An exposed β-strand edge bordered by a helix poses a twofold chemical problem: a partner must satisfy backbone hydrogen bonds while fitting its side chains against a mixture of aromatic, aliphatic and charged groups. The target, the bacterial DNA-binding transcriptional activator DecR, presented such a site to an 89-residue minibinder. All structures and binding effects described here were computed, and only experiment could confirm them.

Target sequence: MLDKIDRKLLALLQSDCTRSLQALADAVNLTTTPCWKRLRRLEEEGYVTGKVALLDPEKLGLGLTAFMLIKTQHHNREWYSHFVSVVSGMPEVLGFWRMAGEYDYLMQVQVADMKRYDEFYKRLVNQVPGFSEVTSSFAMEQIKYTTALPVEA

Starting binder sequence: GDDDDDDEEAEEKIEEFVEEVEEELKEAEEKGKDSFTIKPNIIIPQDYAGKAAVLAYDLFKKYLPNGLSFTFRVKQVGDNLVNLEVIIN

Folding the sequences together gives this model.
């Protein structure tokens, strides 16, 4: 599976994926060839799914985060497939989960302000029928947000 | 039918909603309440709920800006008809 060196490389990639091969190799006490082979294997085996820039939502004018909890009247495959298809096409949705417990789904939505939230909400409910409840909670302050997984044991 | 008449009725219901939310937020501010739910008995078309949320959020910011959270719940009560709840904590 993953060994300690693999986990260190993944942690380094998550903090800064622009480091040179030499810098990564040095950090794990390897020469570049064995380090490169590990990195390639980690990518080929699917532990690294992509590399992206991280953006500042406030500077981009996208400062409103809403967490929307949904209850549905429909629990069939056709409704589910339609809902997933609609939401997958909505760039405002940064996260979308089917939940255990009282609510059926959770969406994380990023927009500029409450007016853009209203426009998003209208598009959602006009395209997806059968919500019995939509509860939206608005983040008042982002205290911590990271994509970094805790990969080191 | 005529969408202008439906819009006018929805706007009147939203005004009733706003008045009730404002009264309850003012009372909560005066009494120092920090956890409560406002459940107006107002039914509107589903696609107007977002507008109601905008207005309720503005009132929340006006009266209770200090560290409380705002949650808006839309519950279906008929075909494309919803009632609304504002949850503060």
């Amino acid at each position: 599976m993953l060994d300690k060196i693999d986990r260190k490389l993944l942690a380094l990639l998550q903090s800064d994926c622009t480091r040179s091969l030499q810098a990564l190799a040095d950090a794990v006490n390897l020469t570049t060839t064995p380090c490169w082979k590990r990195l390639r294997r980690l990518e080929e085996e699917g532990y690294v799914t992509g590399k992206v820039a991280l953006l500042d939502p406030e500077k981009l004018g996208l400062g409103l985060t809403a967490f929307m909890l949904i209850k549905t009247q429909h629990h069939n495959r056709e409704w589910y497939s339609h809902f997933v298809s609609v939401v997958s096409g909505m760039p405002e949705v940064l996260g979308f989960w089917r939940m255990a417990g009282e609510y059926d789904y959770l969406m994380q939505v990023q927009v500029a302000d409450m007016k853009r939230y209203d426009e998003f909400y209208k598009r959602l409910v006009n395209q997806v029928p059968g919500f019995s409840e939509v509860t939206s909670s608005f983040a008042m302050e982002q205290i911590k947000y990271t994509t970094a997984l805790p990969v080191e044991a | 039918g005529d969408d202008d008449d439906d819009d006018e009725e929805a706007e009147e219901k939203i005004e009733e909603f706003v008045e009730e939310v404002e009264e309850e937020l003012k009372e909560a501010e005066e009494k120092g309440k920090d956890s409560f739910t406002i459940k107006p008995n107002i039914i509107i078309p589903q696609d107007y709920a977002g507008k109601a949320a905008v207005l309720a959020y503005d009132l929340f910011k006006k009266y209770l800006p200090n560290g409380l959270s705002f949650t808006f719940r839309v519950k279906q009560v008929g075909d494309n008809l919803v009632n609304l709840e504002v949850i503060i904590n």

In the starting model, the binder's second strand paired with the target strand running from Ser132 to Phe138, while its second helix lay against target Met114, Asp118, Tyr121 and Val125. Each trial modified the incumbent, the best design up to that point, and was compared with it.

## Trial 1: Ala49

Given the substitution of alanine 49 to serine, the binder was predicted to bind far worse. Ala49, in the second helix, had rested against target Tyr121, whereas serine only grazed the ring. A hydroxyl probably suited this aromatic surface less well than a plain methyl group.

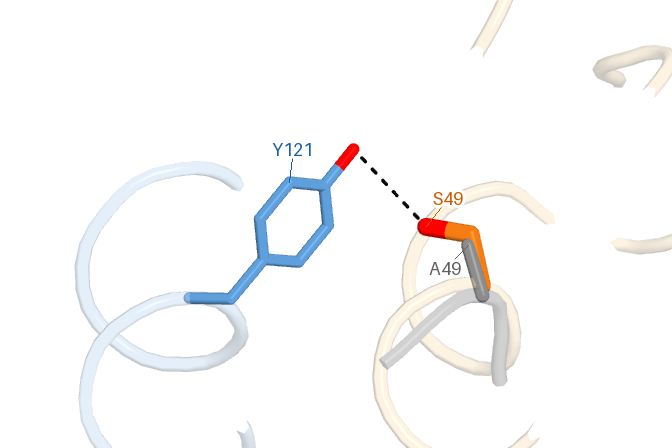
Alanine 49 to serine beside target Tyr121, with the old side chain in gray, the new one in orange and target residues in blue. In every panel, a dashed line is a polar contact in that particular model; the discussion ignores those that don't recur across predictions.

## Trial 2: Ala49 and Phe70

The variant combining alanine 49 to glutamate with phenylalanine 70 to histidine lost much of its predicted affinity. No reliable bound arrangement emerged. Both substitutions added polarity where the binder had met aromatic rings, Ala49 at target Tyr121 and the strand residue Phe70 at target Phe138, so either could have been responsible.

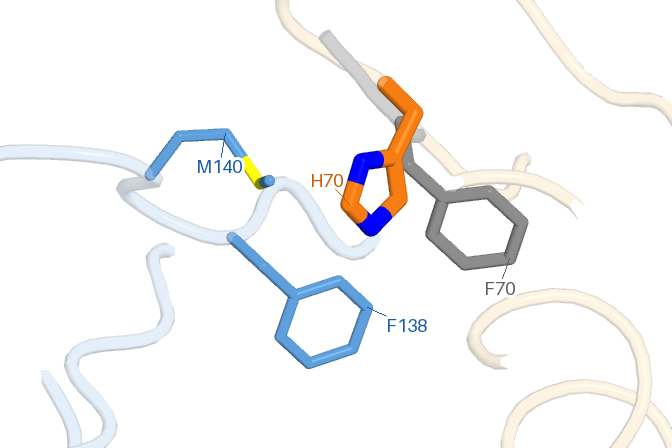
Phenylalanine 70 to histidine, with target Phe138 and Met140.

## Trial 3: Arg73

The arginine 73 to glutamine variant was expected to bind far less avidly than the incumbent. From the binder strand, Arg73 had lain across target Glu133 and Thr135, forming a salt bridge with the former and a hydrogen bond with the latter. Glutamine hydrogen-bonded to both but lost the salt bridge and the packing against Glu133, suggesting that neutral hydrogen bonds could not replace a long, positively charged side chain.

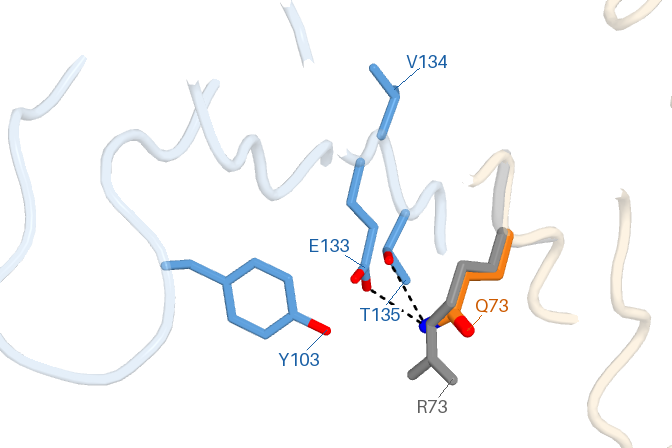
Arginine 73 to glutamine, with target Tyr103, Glu133, Val134 and Thr135.

## Trial 4: Asp47 and Tyr57

Aspartate 47 to alanine was examined together with tyrosine 57 to valine, and the predicted effect was a large reduction in binding. In the binder helix, Asp47 had only brushed target Lys122 and Asn126, while Tyr57 had leaned on target Met114. The variant could not be placed on the target with confidence, and the two effects could not be separated.

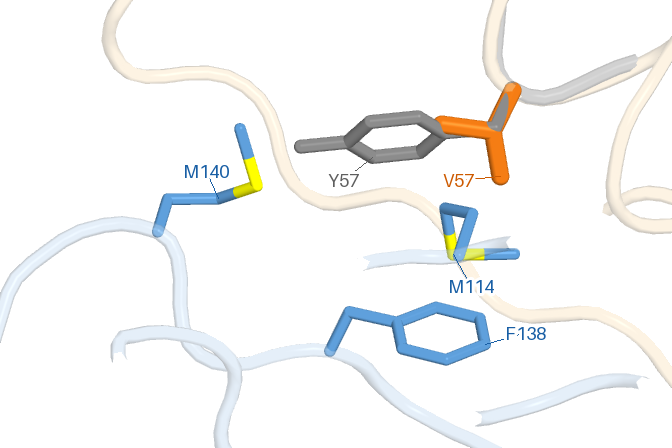
Tyrosine 57 to valine, with target Met114, Phe138 and Met140.

## Trial 5: Tyr57

With tyrosine 57 changed to lysine alone, the binder was modelled as binding far worse. Lysine still reached target Met114, so the loss of a contact was not the explanation. A flexible, charged chain was presumably a poor replacement for a broad ring beside methionine.

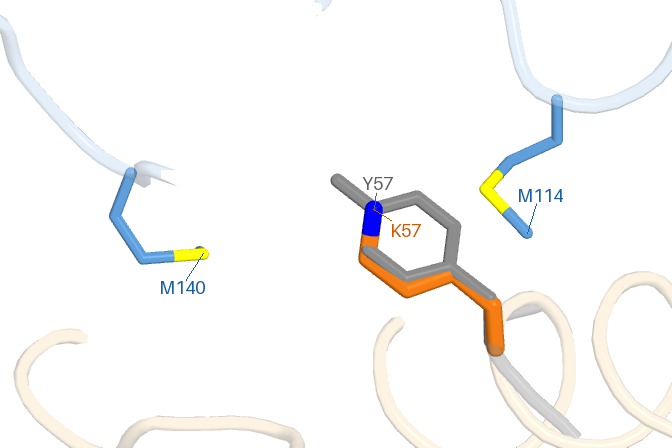
Tyrosine 57 to lysine, with target Met114 and Met140.

## Trial 6: Tyr57

The tyrosine 57 to leucine variant also suffered a large loss of computed affinity. Leucine met target Phe138 but gave up Met114. Together with the lysine result, this suggested that the position needed the size or flat shape of an aromatic ring, and that hydrophobicity alone was insufficient.

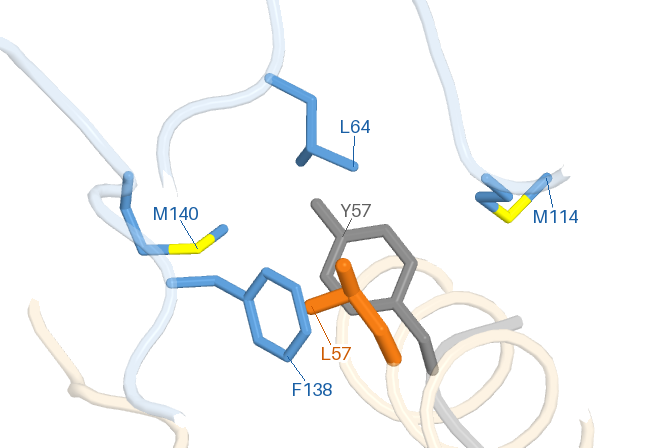
Tyrosine 57 to leucine, with target Leu64, Met114, Phe138 and Met140.

## Trial 7: Phe72

The phenylalanine 72 to glutamine variant was predicted to bind much less avidly than the incumbent. This strand position kept its backbone hydrogen bond to target Ser136, and glutamine even added packing against that residue. The contacts thus left the result unexplained, although the phenyl ring may have supported the binder's fold or excluded water from the paired strands.

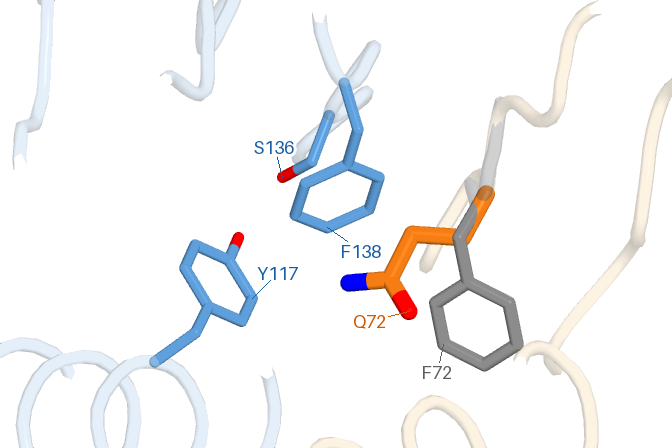
Phenylalanine 72 to glutamine, with target Tyr117, Ser136 and Phe138.

## Trial 8: Leu68 and Val74

Leucine 68 to lysine was paired with valine 74 to isoleucine, and the prediction was enhanced binding. Binder loop position 68 had only marginal contact with target Met140, before and after. On the strand, Ile74 preserved the backbone hydrogen bond to target Val134 and newly reached target Tyr121. Its extra carbon was a plausible source of the gain, though neither substitution was tested alone. Both were carried forward in the new incumbent.

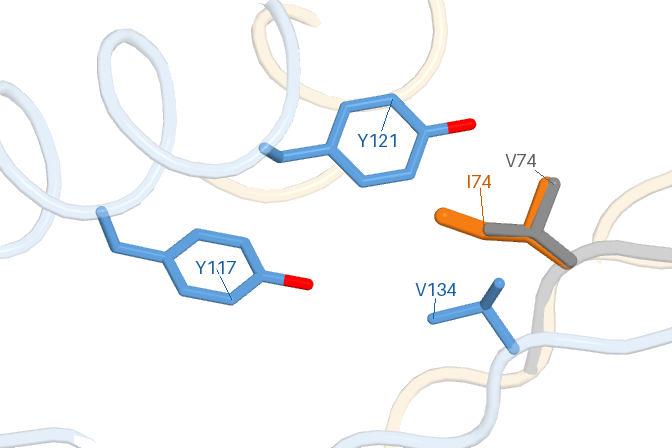
Valine 74 to isoleucine, with target Tyr117, Tyr121 and Val134.

## Trial 9: Val54

When valine 54 was changed to phenylalanine, the binder was expected to bind worse. Both residues contacted target Met114 from the binder helix. The larger ring gained no new partner and may have crowded the space between the helix and the target.

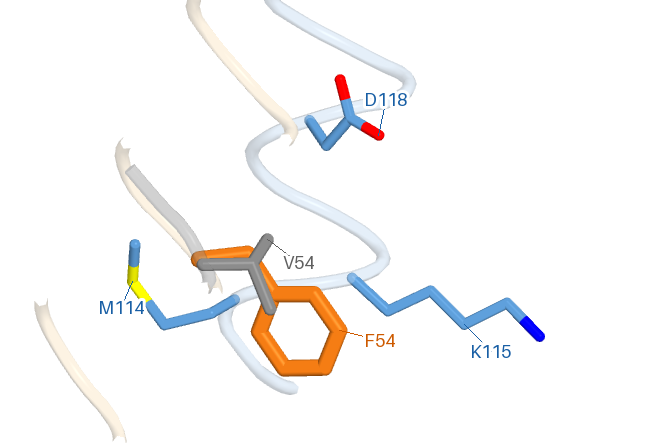
Valine 54 to phenylalanine, with target Met114, Lys115 and Asp118.

## Trial 10: Val54

The valine 54 to alanine variant gained predicted affinity. A methyl group was enough to maintain the contact with target Met114. Alanine favors helices more than β-branched valine does, and its small size may also have eased the fit. This variant became the incumbent.

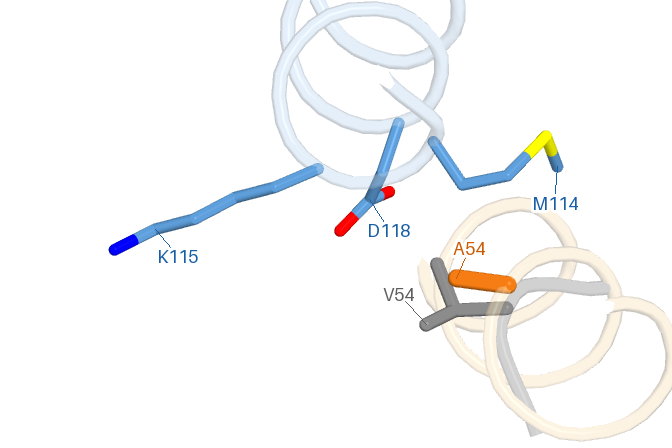
Valine 54 to alanine, with target Met114, Lys115 and Asp118.

## Trial 11: Ala49 and Gly50

The variant carrying alanine 49 to valine and glycine 50 to asparagine was computed to bind far less avidly than the incumbent. No dependable complex was obtained. Ala49 had sat against target Tyr121, and Gly50 had skimmed target Tyr117, Asp118 and Tyr121. Added bulk on this closely apposed helix face probably caused crowding, but neither substitution could be singled out.

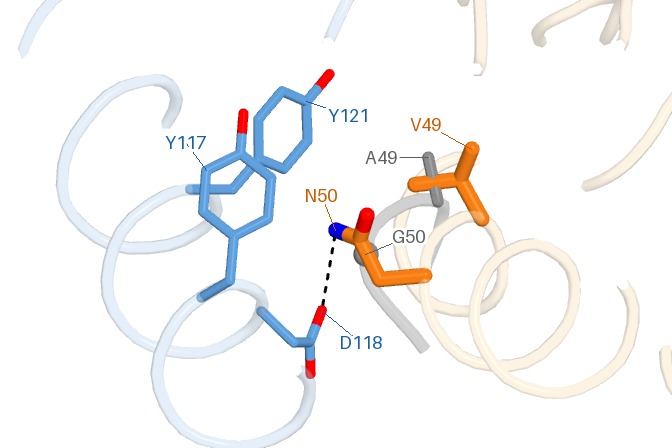
Glycine 50 to asparagine and alanine 49 to valine, with target Tyr117, Asp118 and Tyr121.

## Trial 12: Phe70

Phenylalanine 70 to leucine was examined next, and it left predicted binding about the same. Leucine lost both the backbone hydrogen bond and the close packing with target Phe138. Binder Phe60 also lost contact with target Met140, and binder Arg73 ceased to pack against target Thr135. However, binder Phe72 now met Phe138, which may have compensated. The incumbent was retained.

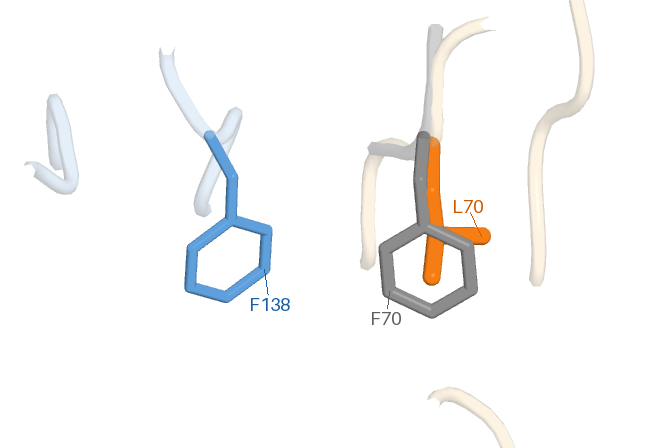
Phenylalanine 70 to leucine, with target Phe138.

## Trial 13: Ala54

Given alanine 54 to proline, the binder was predicted to bind worse. Proline kept the contact with target Met114, and neighboring binder Ala53 gained one with target Tyr117. Because proline lacks a backbone amide hydrogen, distortion of the helix may have outweighed that addition.

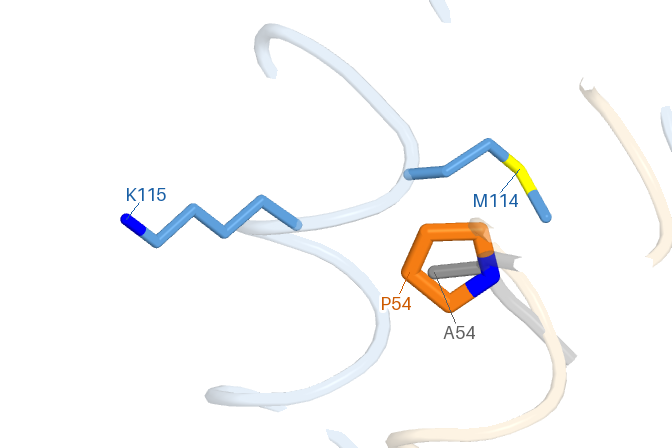
Alanine 54 to proline, with target Met114 and Lys115.

## Trial 14: Ile74

The isoleucine 74 to leucine variant showed a large drop in modelled affinity. Leucine retained the backbone hydrogen bond to target Val134 and lay against both Tyr121 and Val134, so the contacts did not account for the drop. Valine and isoleucine are both β-branched and favor strands, a property this position may have required.

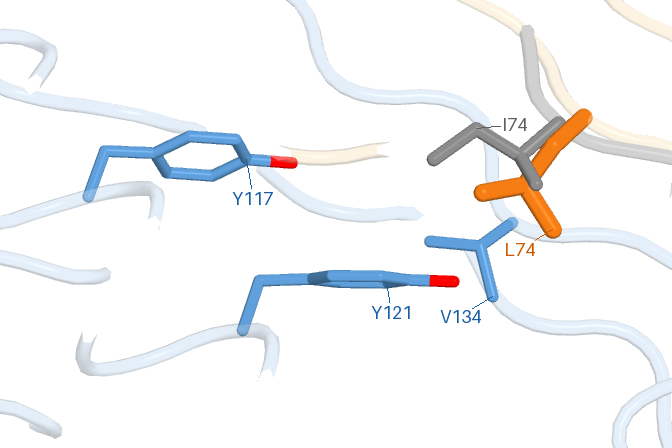
Isoleucine 74 to leucine, with target Tyr117, Tyr121 and Val134.

## Trial 15: Gln46

The glutamine 46 to tryptophan variant was expected to bind more avidly than the incumbent. This helix position kept a backbone hydrogen bond to target Tyr121 but exchanged its contact with Val125 for a broad one across target Phe131, Ser132, Glu133 and Val134. The indole probably covered partly nonpolar surface at the start of the target strand that glutamine had left open. The substitution was carried forward.

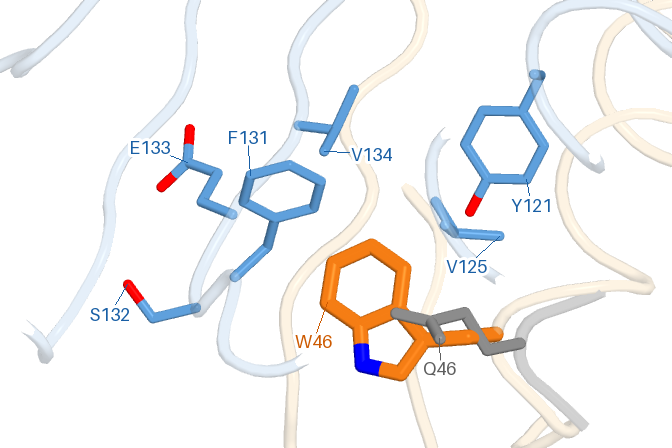
Glutamine 46 to tryptophan, with target Tyr121, Val125, Phe131, Ser132, Glu133 and Val134.

## Trial 16: Ala53 and Phe72

Alanine 53 to asparagine was combined with phenylalanine 72 to asparagine, and the predicted result was sharply reduced binding. In the helix, Asn53 made only glancing contact with target Met114 and Tyr117, as alanine had, and also with Phe138. Asn72 kept the backbone hydrogen bond to target Ser136, but binder Tyr57 lost the contact it had by then acquired with Phe138. The outcome echoed that of glutamine at position 72, although Asn53 may have contributed.

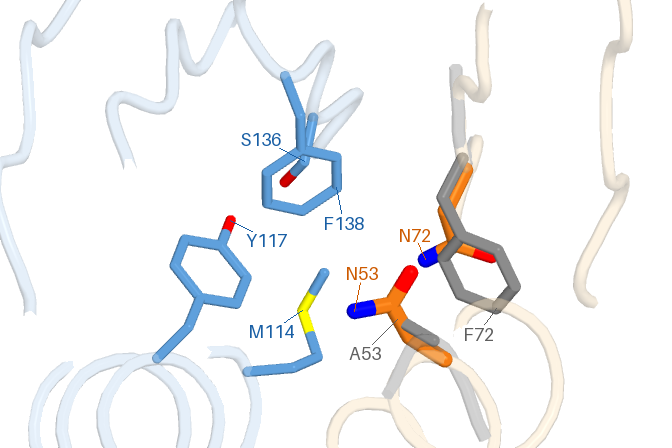
Phenylalanine 72 to asparagine and alanine 53 to asparagine, with target Met114, Tyr117, Ser136 and Phe138.

## Trial 17: Phe70 and Phe72

With phenylalanine 70 changed to tyrosine and phenylalanine 72 to leucine, the binder was computed to bind far worse. Tyr70 still lay against target Phe138 but lost the backbone hydrogen bond, while Leu72 kept its bond to target Ser136. Binder Thr71 gained packing with target Ser137, whereas binder Tyr57 and Arg73 lost theirs with Phe138 and Thr135, respectively. Either substitution could have disturbed the strand pairing.

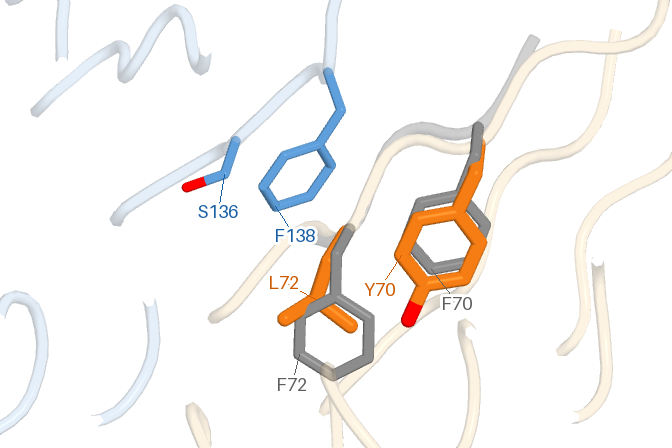
Phenylalanine 70 to tyrosine and phenylalanine 72 to leucine, with target Ser136 and Phe138.

## Final design and requirements of the site

The best design was that of trial 15, which combined glutamine 46 to tryptophan, valine 54 to alanine, leucine 68 to lysine and valine 74 to isoleucine. It was predicted to bind far better than the starting design, through a confidently modelled interface.

Final binder sequence: GDDDDDDEEAEEKIEEFVEEVEEELKEAEEKGKDSFTIKPNIIIPWDYAGKAAALAYDLFKKYLPNGKSFTFRIKQVGDNLVNLEVIIN

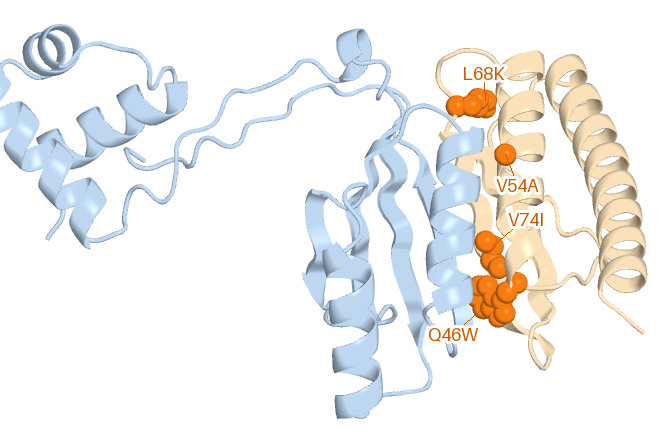
The final complex, with the target in pale blue, the binder in pale orange and side chains differing from the start as orange spheres.

The predictions favored a binder strand whose Phe70, Phe72, Ile74 and Gln76 formed backbone hydrogen bonds with target Phe138, Ser136, Val134 and Ser132, respectively. Along it, they favored a positive charge at position 73 opposite target Glu133, and a β-branched residue at 74 long enough to reach target Tyr121. Every variant lacking Phe72 fared far worse, whereas position 70 tolerated leucine.

On the binder helix, the predictions favored large aromatics flanking small residues: Trp46 over target Phe131 to Val134, Tyr57 against target Met114 and Phe138, and between them Ala49 at target Tyr121 and Ala54 at target Met114, with Gly50 left unchanged. They argued against polarity at binder positions 49 and 72, bulk or proline at 54, loss of the ring at 57, loss of the charge at 73, and leucine at 74.